The starting design was a 91-residue minibinder that set its first helix and first strand against a bacterial biotin carboxylase, or possibly just one domain of it.

Target sequence: MAHQVLAEMVANVLSVVAEPGATVAAGDIIVILESMKMEIPVLAEAGGILLDVKVRAGDVVQEGDILAVVA

Starting design: SEIVDAVLLIFRIMVRRGSTRRVRRFRWESLDIVIERLSDTRFSLTIIAEEDDEEYSDADLDEIAREIRERFEREFPGYGLRATWRREPPQ

Predicted starting complex, target first:
């Protein structure tokens, strides 16, 4: 089943670490966000295939925005 | 302080969302900060600095941990927090 990876707060996207089509393991970094001077790695919760990444470096995201889809 | 404000934001998210994700980690300047939810009402926070870190002294780390604990206890009555720090060898 596909899982959506959501932003938990307003943030800037610093980098997209994982590429669509890649296999990810639990704990792998998908993107790195920045908020309130924190650098926050967003991790895969479980292993799977990264089907899509909805954001690019430089984007601003809001709470609830979809960052990536993993299956 | 700014770091304490940022840490409190993370705690608010974790308390609001319940037990969905128990471990969160972020970087603040040269520090790594790991927050773990131990139970519905108990958390652990660890500030990790490198042994050769010149930006944050042991006294600075003590004060940050103390302020985090003080602010946490004020904002979340009925919750518990263990706030500490340690140093690790440089990579």
């Amino acid at each position: 089943m596909a899982h959506q990876v959501l932003a938990e707060m307003v943030a800037n996207v610093l980098s997209v670490v994982a590429e669509p089509g890649a296999t990810v393991a639990a704990g792998d970094i998908i993107v790195i966000l920045e908020s309130m001077k924190m650098e926050i790695p967003v991790l895969a919760e479980a292993g799977g295939i990264l089907l899509d990444v909805k954001v690019r470096a430089g984007d601003v995201v809001q709470e609830g925005d979809i960052l990536a889809v993993v299956a | 302080s700014e770091i304490v404000d940022a840490v409190l934001l993370i705690f608010r998210i974790m308390v609001r969302r319940g037990s969905t994700r128990r471990v969160r980690r972020f970087r603040w300047e040269s520090l790594d900060i790991v927050i773990e939810r131990l139970s519905d009402t108990r958390f652990s926070l660890t500030i990790i600095a490198e042994e050769d870190d010149e930006e944050y002294s042991d006294a600075d780390l003590d004060e940050i941990a103390r302020e985090i604990r003080e602010r946490f206890e004020r904002e979340f009555p009925g919750y518990g927090l263990r706030a500490t720090w340690r140093r690790e060898p440089p990579q």

From the binder's helix, A6 and I10 rested on target M38, L9 on target M36, and I13 on target E8 and M9. On the strand, binder F26 covered target M38 and I40, binder W28 lay against target K37 and M38, and binder R27 made a backbone-to-backbone hydrogen bond with target E39. Salt bridges surrounded this greasy center: binder E2 to target K37, binder R16 to target E63, and binder R17, R21 and R24 to target E8.

All structures here were computed, and every verdict on binding came from a predicted score for the interface, with nothing measured. Each mutant was made by substituting binder residues in the best design so far, called the reference.

## Mutant 1: L9W, I13H, R16Q, F26K

With L9W, I13H, R16Q and F26K, the design ranked far lower than the start. It could not be placed reliably on the target, so its contacts were unknown. F26K is a plausible culprit, since it put a charge where a ring had covered the hydrophobic target residues M38 and I40, but all four substitutions altered interface positions.

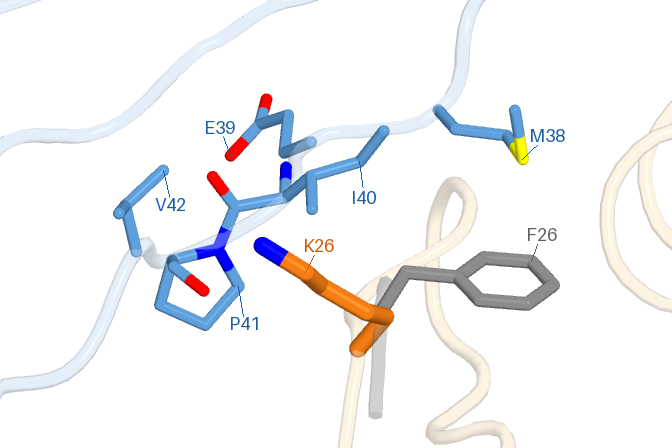
F26K overlaid on the reference pose beside target M38 to V42, with the old side chain gray, the new one orange and target residues blue. These views use one predicted model apiece and draw its polar contacts as dashes; the description keeps to bonds found in a majority of the models.

## Mutant 2: I10M, W28F

Combining I10M and W28F gave a better predicted binder, which became the reference. Binder M10 kept isoleucine's contact with target M38 and also reached target I40. The smaller ring at 28 stayed against target K37 but left M38, and binder R21 lost its salt bridge to target E8. A flexible methionine may fit the hydrophobic patch better, though this mutant could not separate the two effects.

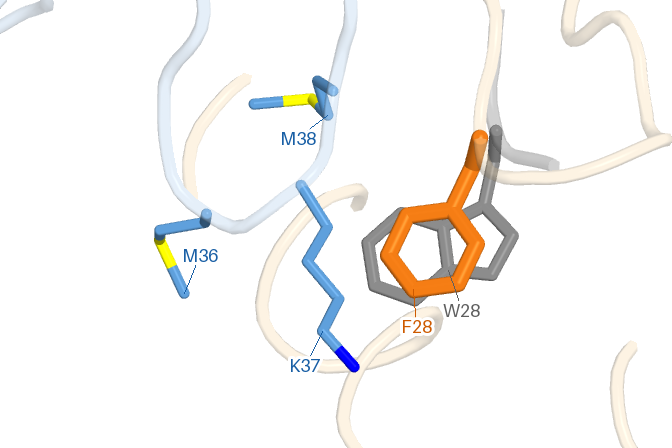
W28F beside target M36, K37 and M38.

## Mutant 3: E2D, R25V, R27M, F28M

Predicted affinity was far lower with E2D, R25V, R27M and F28M, and no trustworthy model of the complex emerged. In the reference, binder E2 and F28 both held target K37, one pairing with its charge and the other offering a flat surface. Shortening the acid while removing the ring may have loosened that grip.

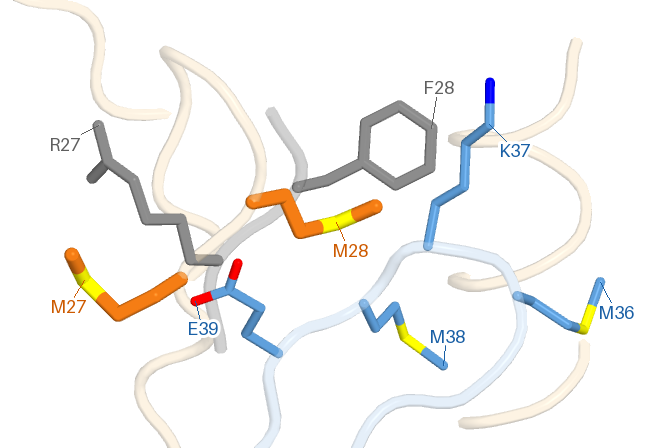
F28M and R27M overlaid on the reference pose, near target M36 to E39.

## Mutant 4: R25P

R25P alone ranked higher and was carried forward. The arginine had only grazed target P41, whereas the proline settled against target L43, and binder R17 gained a salt bridge to target E45. Proline often disrupts strands, but here its compact, rigid ring seems to have suited the neighboring leucine.

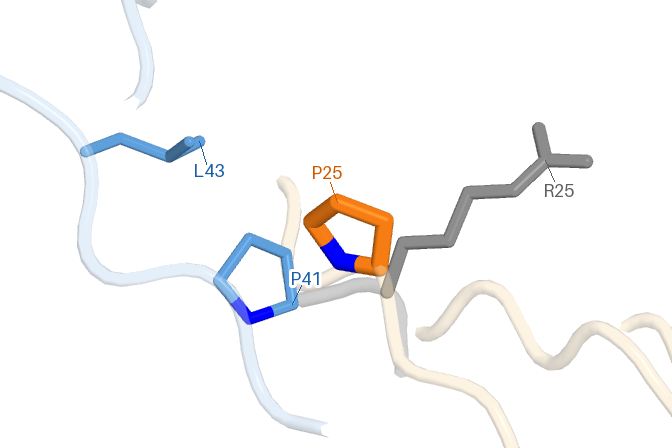
R25P with target P41 and L43.

## Mutant 5: L9V, R16L, R27P, F28Y

The mutant carrying L9V, R16L, R27P and F28Y was far inferior by the score. Its placement was too uncertain to read contacts from. Proline has no backbone amide hydrogen, so R27P may have disturbed the strand pairing with target E39. R16L also removed the charge that had paired with target E63.

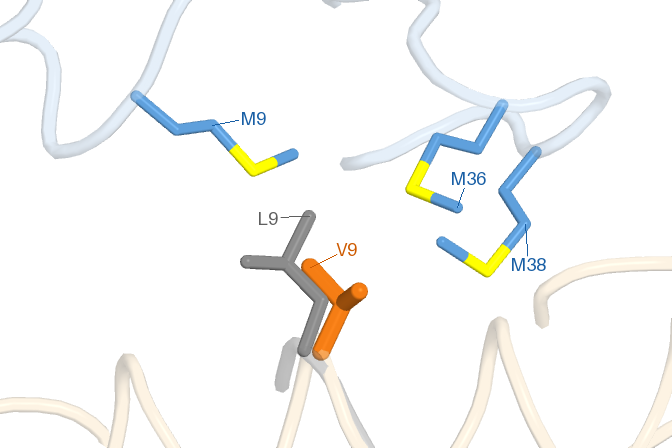
L9V near target M9, M36 and M38.

## Mutant 6: P25M

P25M made a poorer predicted binder. Where proline had sat firmly against target L43, methionine only brushed target I40, P41 and L43. Both long, flexible residues tried here trailed proline, which suggests that shape or backbone restraint mattered more than hydrophobicity alone.

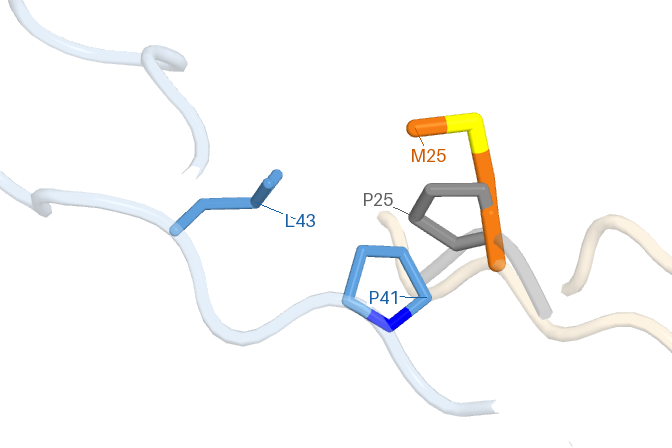
P25M beside target P41 and L43.

## Mutant 7: I13V

I13V left predicted affinity about the same and was not adopted. Valine touched target E8 and M9 just as isoleucine had, and binder M10 picked up a contact with target M9. Isoleucine's extra carbon appeared dispensable.

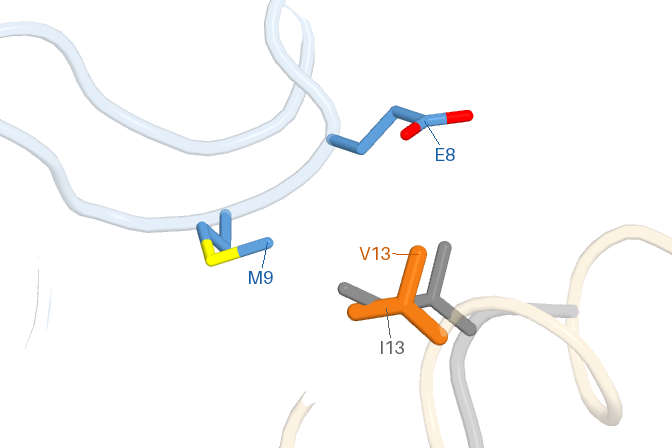
I13V with target E8 and M9.

## Mutant 8: F28W, E29G

F28W, a return to the starting residue, was paired with E29G, and the mutant ranked lower. Tryptophan regained target M38 alongside K37, while glycine gave up a faint contact with target K37. Binder M10 lost target I40, and binder R17 lost target E45. The larger ring may have interfered with neighboring side chains, though it was not tested alone.

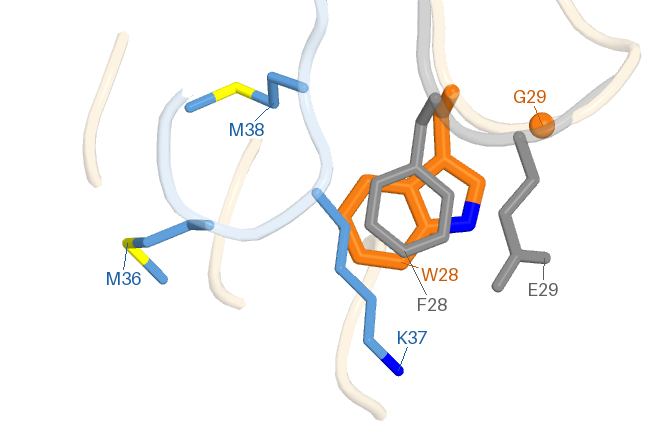
F28W and E29G near target M36, K37 and M38.

## Mutant 9: R21A, E29G

With R21A and E29G, the design was roughly level by the score, so the reference stood. Position 21 lost its light contacts with target L43 and E45, while binder G29 still skimmed target K37. Binder R17 switched from target E45 to E63, and binder M10 again lost target I40. That E29G was tolerated here points toward tryptophan as the trouble in mutant 8, and the lost contacts shared by both mutants cannot alone explain that drop.

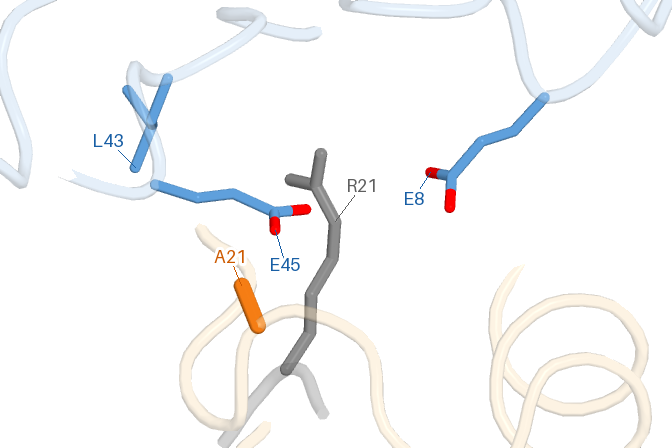
R21A with target E8, L43 and E45.

## Mutant 10: A6L, M10Y

A6L with M10Y produced a far poorer predicted binder, whose position on the target was unresolved. Both original side chains had faced target M38. Enlarging two residues one helical turn apart probably left too little room for that methionine.

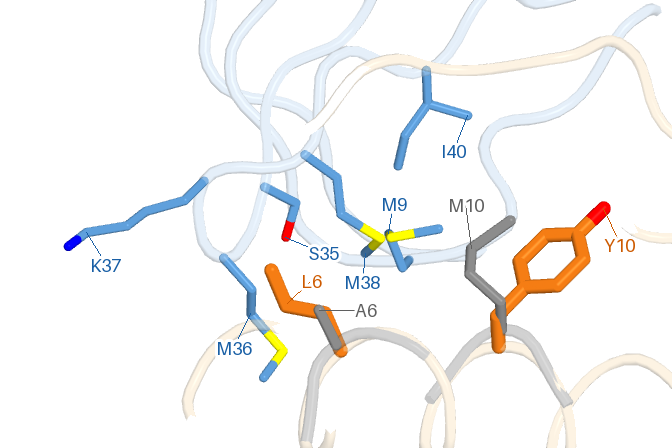
M10Y and A6L overlaid on the reference pose, among target M9, M36, M38 and I40.

## Mutant 11: D5E, A6V, R21F, E29D

The set D5E, A6V, R21F and E29D ranked far lower and yielded no dependable complex. Binder D5, R21 and E29 had made only glancing contacts, whereas A6 sat directly against target M38. Suspicion therefore falls on the branched valine, although the others cannot be cleared.

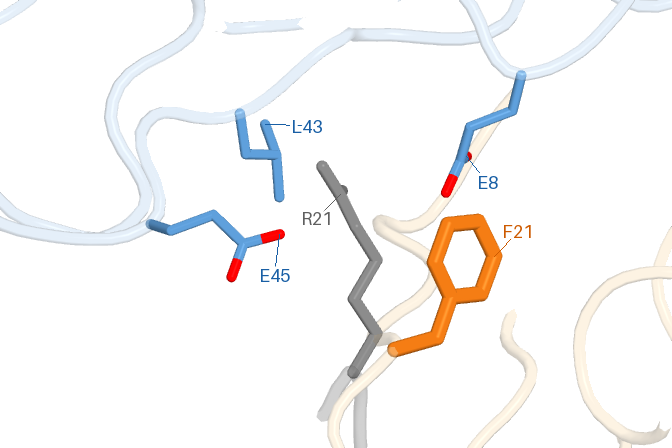
R21F overlaid on the reference pose, near target E8, L43 and E45.

## Mutant 12: L9R, R16L, R24K, E29K

Predicted affinity was much lower after L9R, R16L, R24K and E29K. The binder shifted, although its R9 still met target M36, its K24 still paired with target E8, and its K29 still grazed target K37. Binder L16 lost target E63, and binder R17 lost its bridges to target E8 and E45. A charge against methionine, together with fewer salt bridges, could account for the fall.

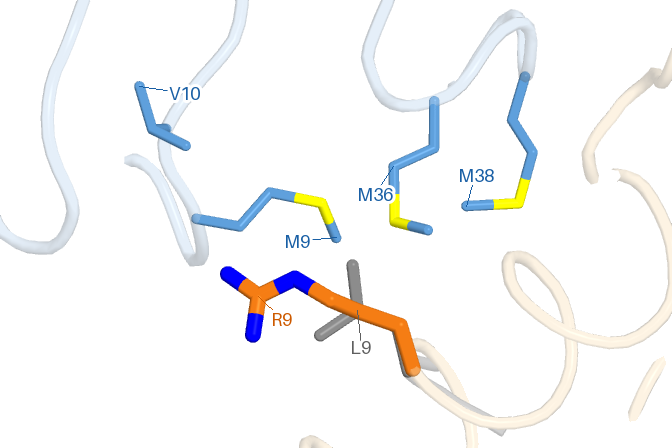
L9R among target M9, V10, M36 and M38.

## Mutant 13: A6M, E29L

A6M and E29L made the design far inferior by the score. Binder M6 reached target M36 as well as M38, and binder P25 gained target P41. Meanwhile, binder L29 made no lasting contact and binder M10 lost target I40. These contacts do not explain so large a drop, but bulk at position 6 may keep the helix from seating closely, consistent with mutants 10 and 11.

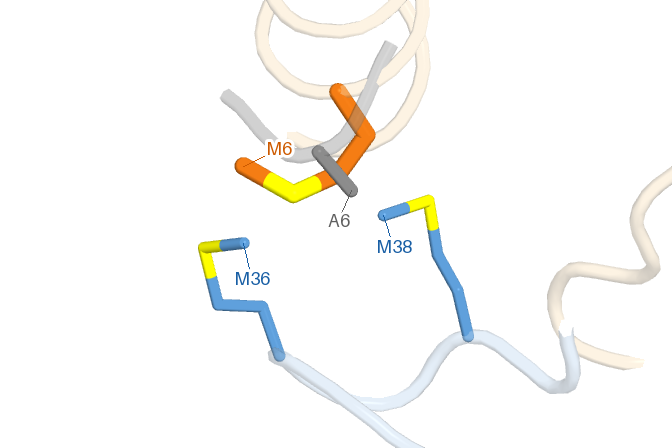
A6M beside target M36 and M38.

## Mutant 14: F11L, V15M

The F11L and V15M mutant ranked about the same and was set aside. Neither helix position engaged the target before or after. Binder R17 lost its salt bridges to target E8 and E45, suggesting that those pairings contributed little.

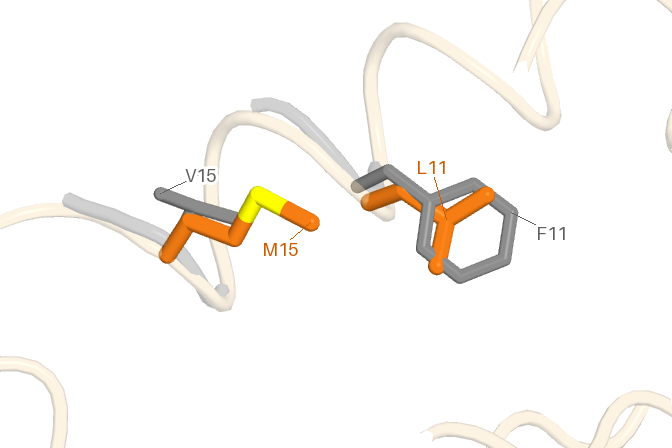
F11L and V15M, with no target residue near enough to draw.

## Mutant 15: A6M, R21K, F26E, E29Q

Together, A6M, R21K, F26E and E29Q gave a much poorer predicted binder with no reliable placement. Besides enlarging position 6 again, this mutant replaced the ring over target M38 and I40 with an acid. Burying a charge is costly, which may be why mutants with either lysine or glutamate at 26 fared badly, though neither substitution was isolated.

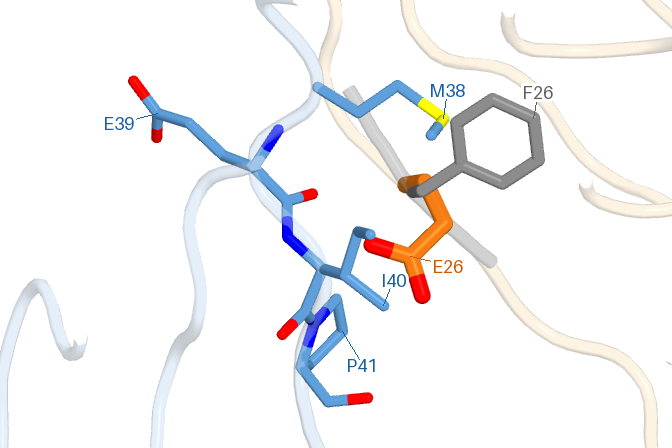
F26E overlaid on the reference pose, beside target M38 to P41.

## Mutant 16: L9F, E29G, F43L, R66A

The combination of L9F, E29G, F43L and R66A was superior by the score and became the reference. Leucine at 9 had contacted target M36, and phenylalanine spanned both M36 and M9 of the target. Binder G29 still brushed target K37, and binder positions 43 and 66 stayed out of the interface. The gain came despite binder I13 losing target M9 and binder R17 losing target E8 and E45. Aromatic rings pair well with methionine, making L9F an appealing explanation, but an unproven one.

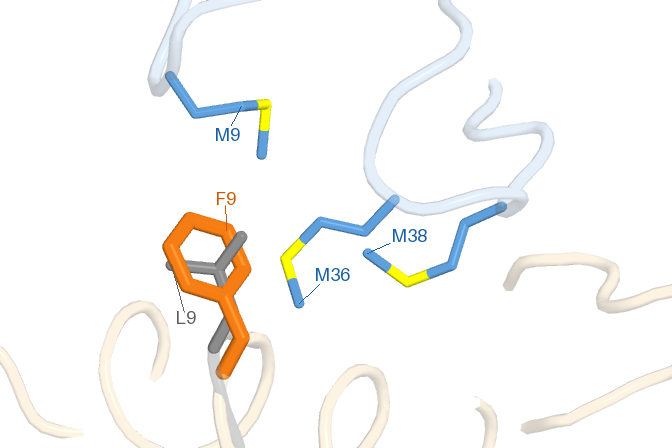
L9F with target M9, M36 and M38.

## Mutant 17: D5Y, R16N, R24N, F28D

With D5Y, R16N, R24N and F28D, predicted affinity was far lower, and the binding geometry was uncertain. In the reference, binder R16 bridged to target E63 and hydrogen-bonded to the backbone of target E8, whose side chain paired with binder R24. Asparagine has neither arginine's charge nor its reach. Losing those links, along with the ring against target K37, probably removed too much at once.

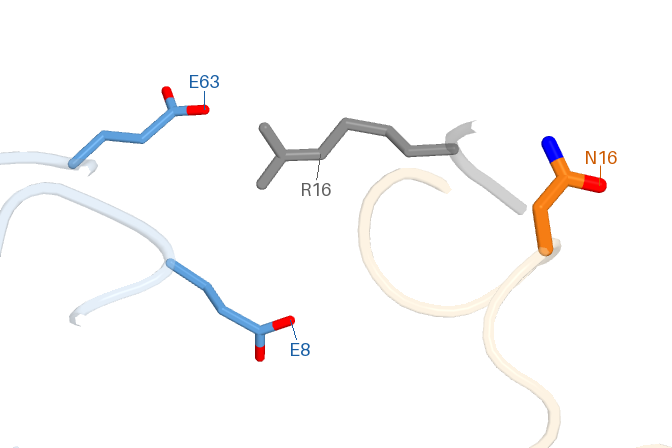
R16N overlaid on the reference pose, near target E8 and E63.

## Mutant 18: F9N, R27M

F9N plus R27M ranked lower. Binder N9 kept target M36 but let go of target M9, which binder M10 and I13 contacted instead, while M10 lost target I40. Binder M27 preserved the backbone hydrogen bond to target E39 and added packing against it. Since position 27 kept its role, the small polar residue among the target's methionines is the likelier cause.

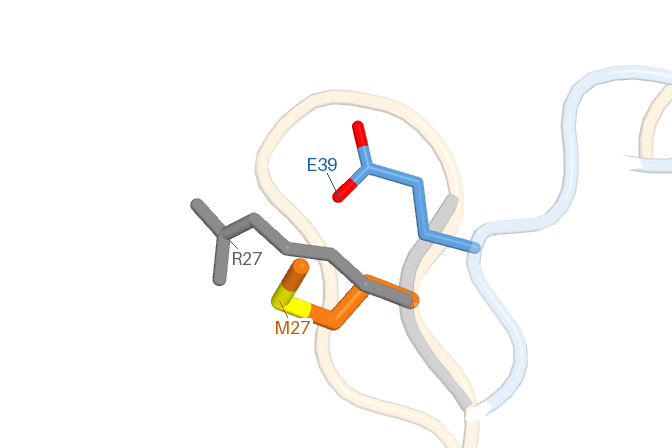
R27M beside target E39.

## Mutant 19: M10V, R16L

M10V and R16L yielded a poorer predicted binder. Valine touched target M38 but fell short of I40, and leucine lost both of arginine's links, to target E63 and the E8 backbone. Binder R17 took over those links and binder I13 regained target M9, apparently without making up the difference. Either substitution could have been responsible.

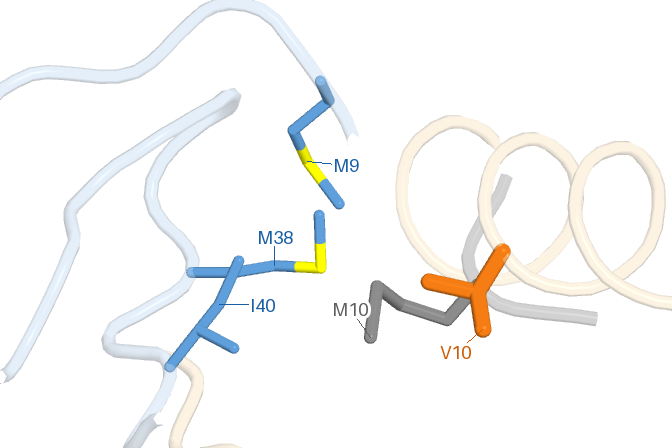
M10V near target M9, M38 and I40.

## What this target wants

The best design was mutant 16, which ranked far higher than the start and had a confidently predicted interface. It carried L9F, I10M, R25P, W28F, E29G, F43L and R66A.

Final design: SEIVDAVLFMFRIMVRRGSTRRVRPFRFGSLDIVIERLSDTRLSLTIIAEEDDEEYSDADLDEIAAEIRERFEREFPGYGLRATWRREPPQ

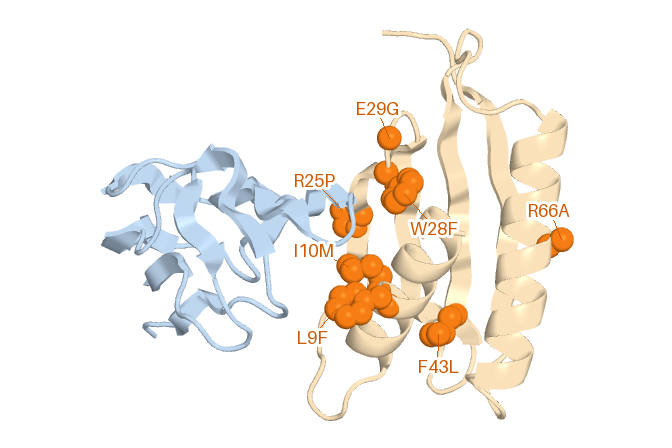
The whole final complex, with the target pale blue, the binder pale orange and side chains that differ from the start as orange spheres.

The predictions favor a well-fitted hydrophobic cover for target M9, M36, M38 and I40. On the binder, that means a small alanine at 6, phenylalanines at 9 and 26, a flexible methionine at 10, and isoleucine or valine at 13. Along the strand, they favor proline at 25 against target L43, a backbone at 27 free to hydrogen-bond with target E39, and phenylalanine at 28 against target K37. Around the rim, they favor keeping binder E2, R16 and R24 opposite target K37, E63 and E8, respectively. Binder R21 bridged to target E8 and E45 in the final model, but its side chain, like that at 29, appeared expendable earlier.

Most of these preferences are inferred from combined substitutions, since only positions 13 and 25 were varied alone. With that caution, the predictions argue against extra bulk at 6, charged or small polar residues at 9 and 26, proline at 27, and removal of the positive charges at 16 and 24.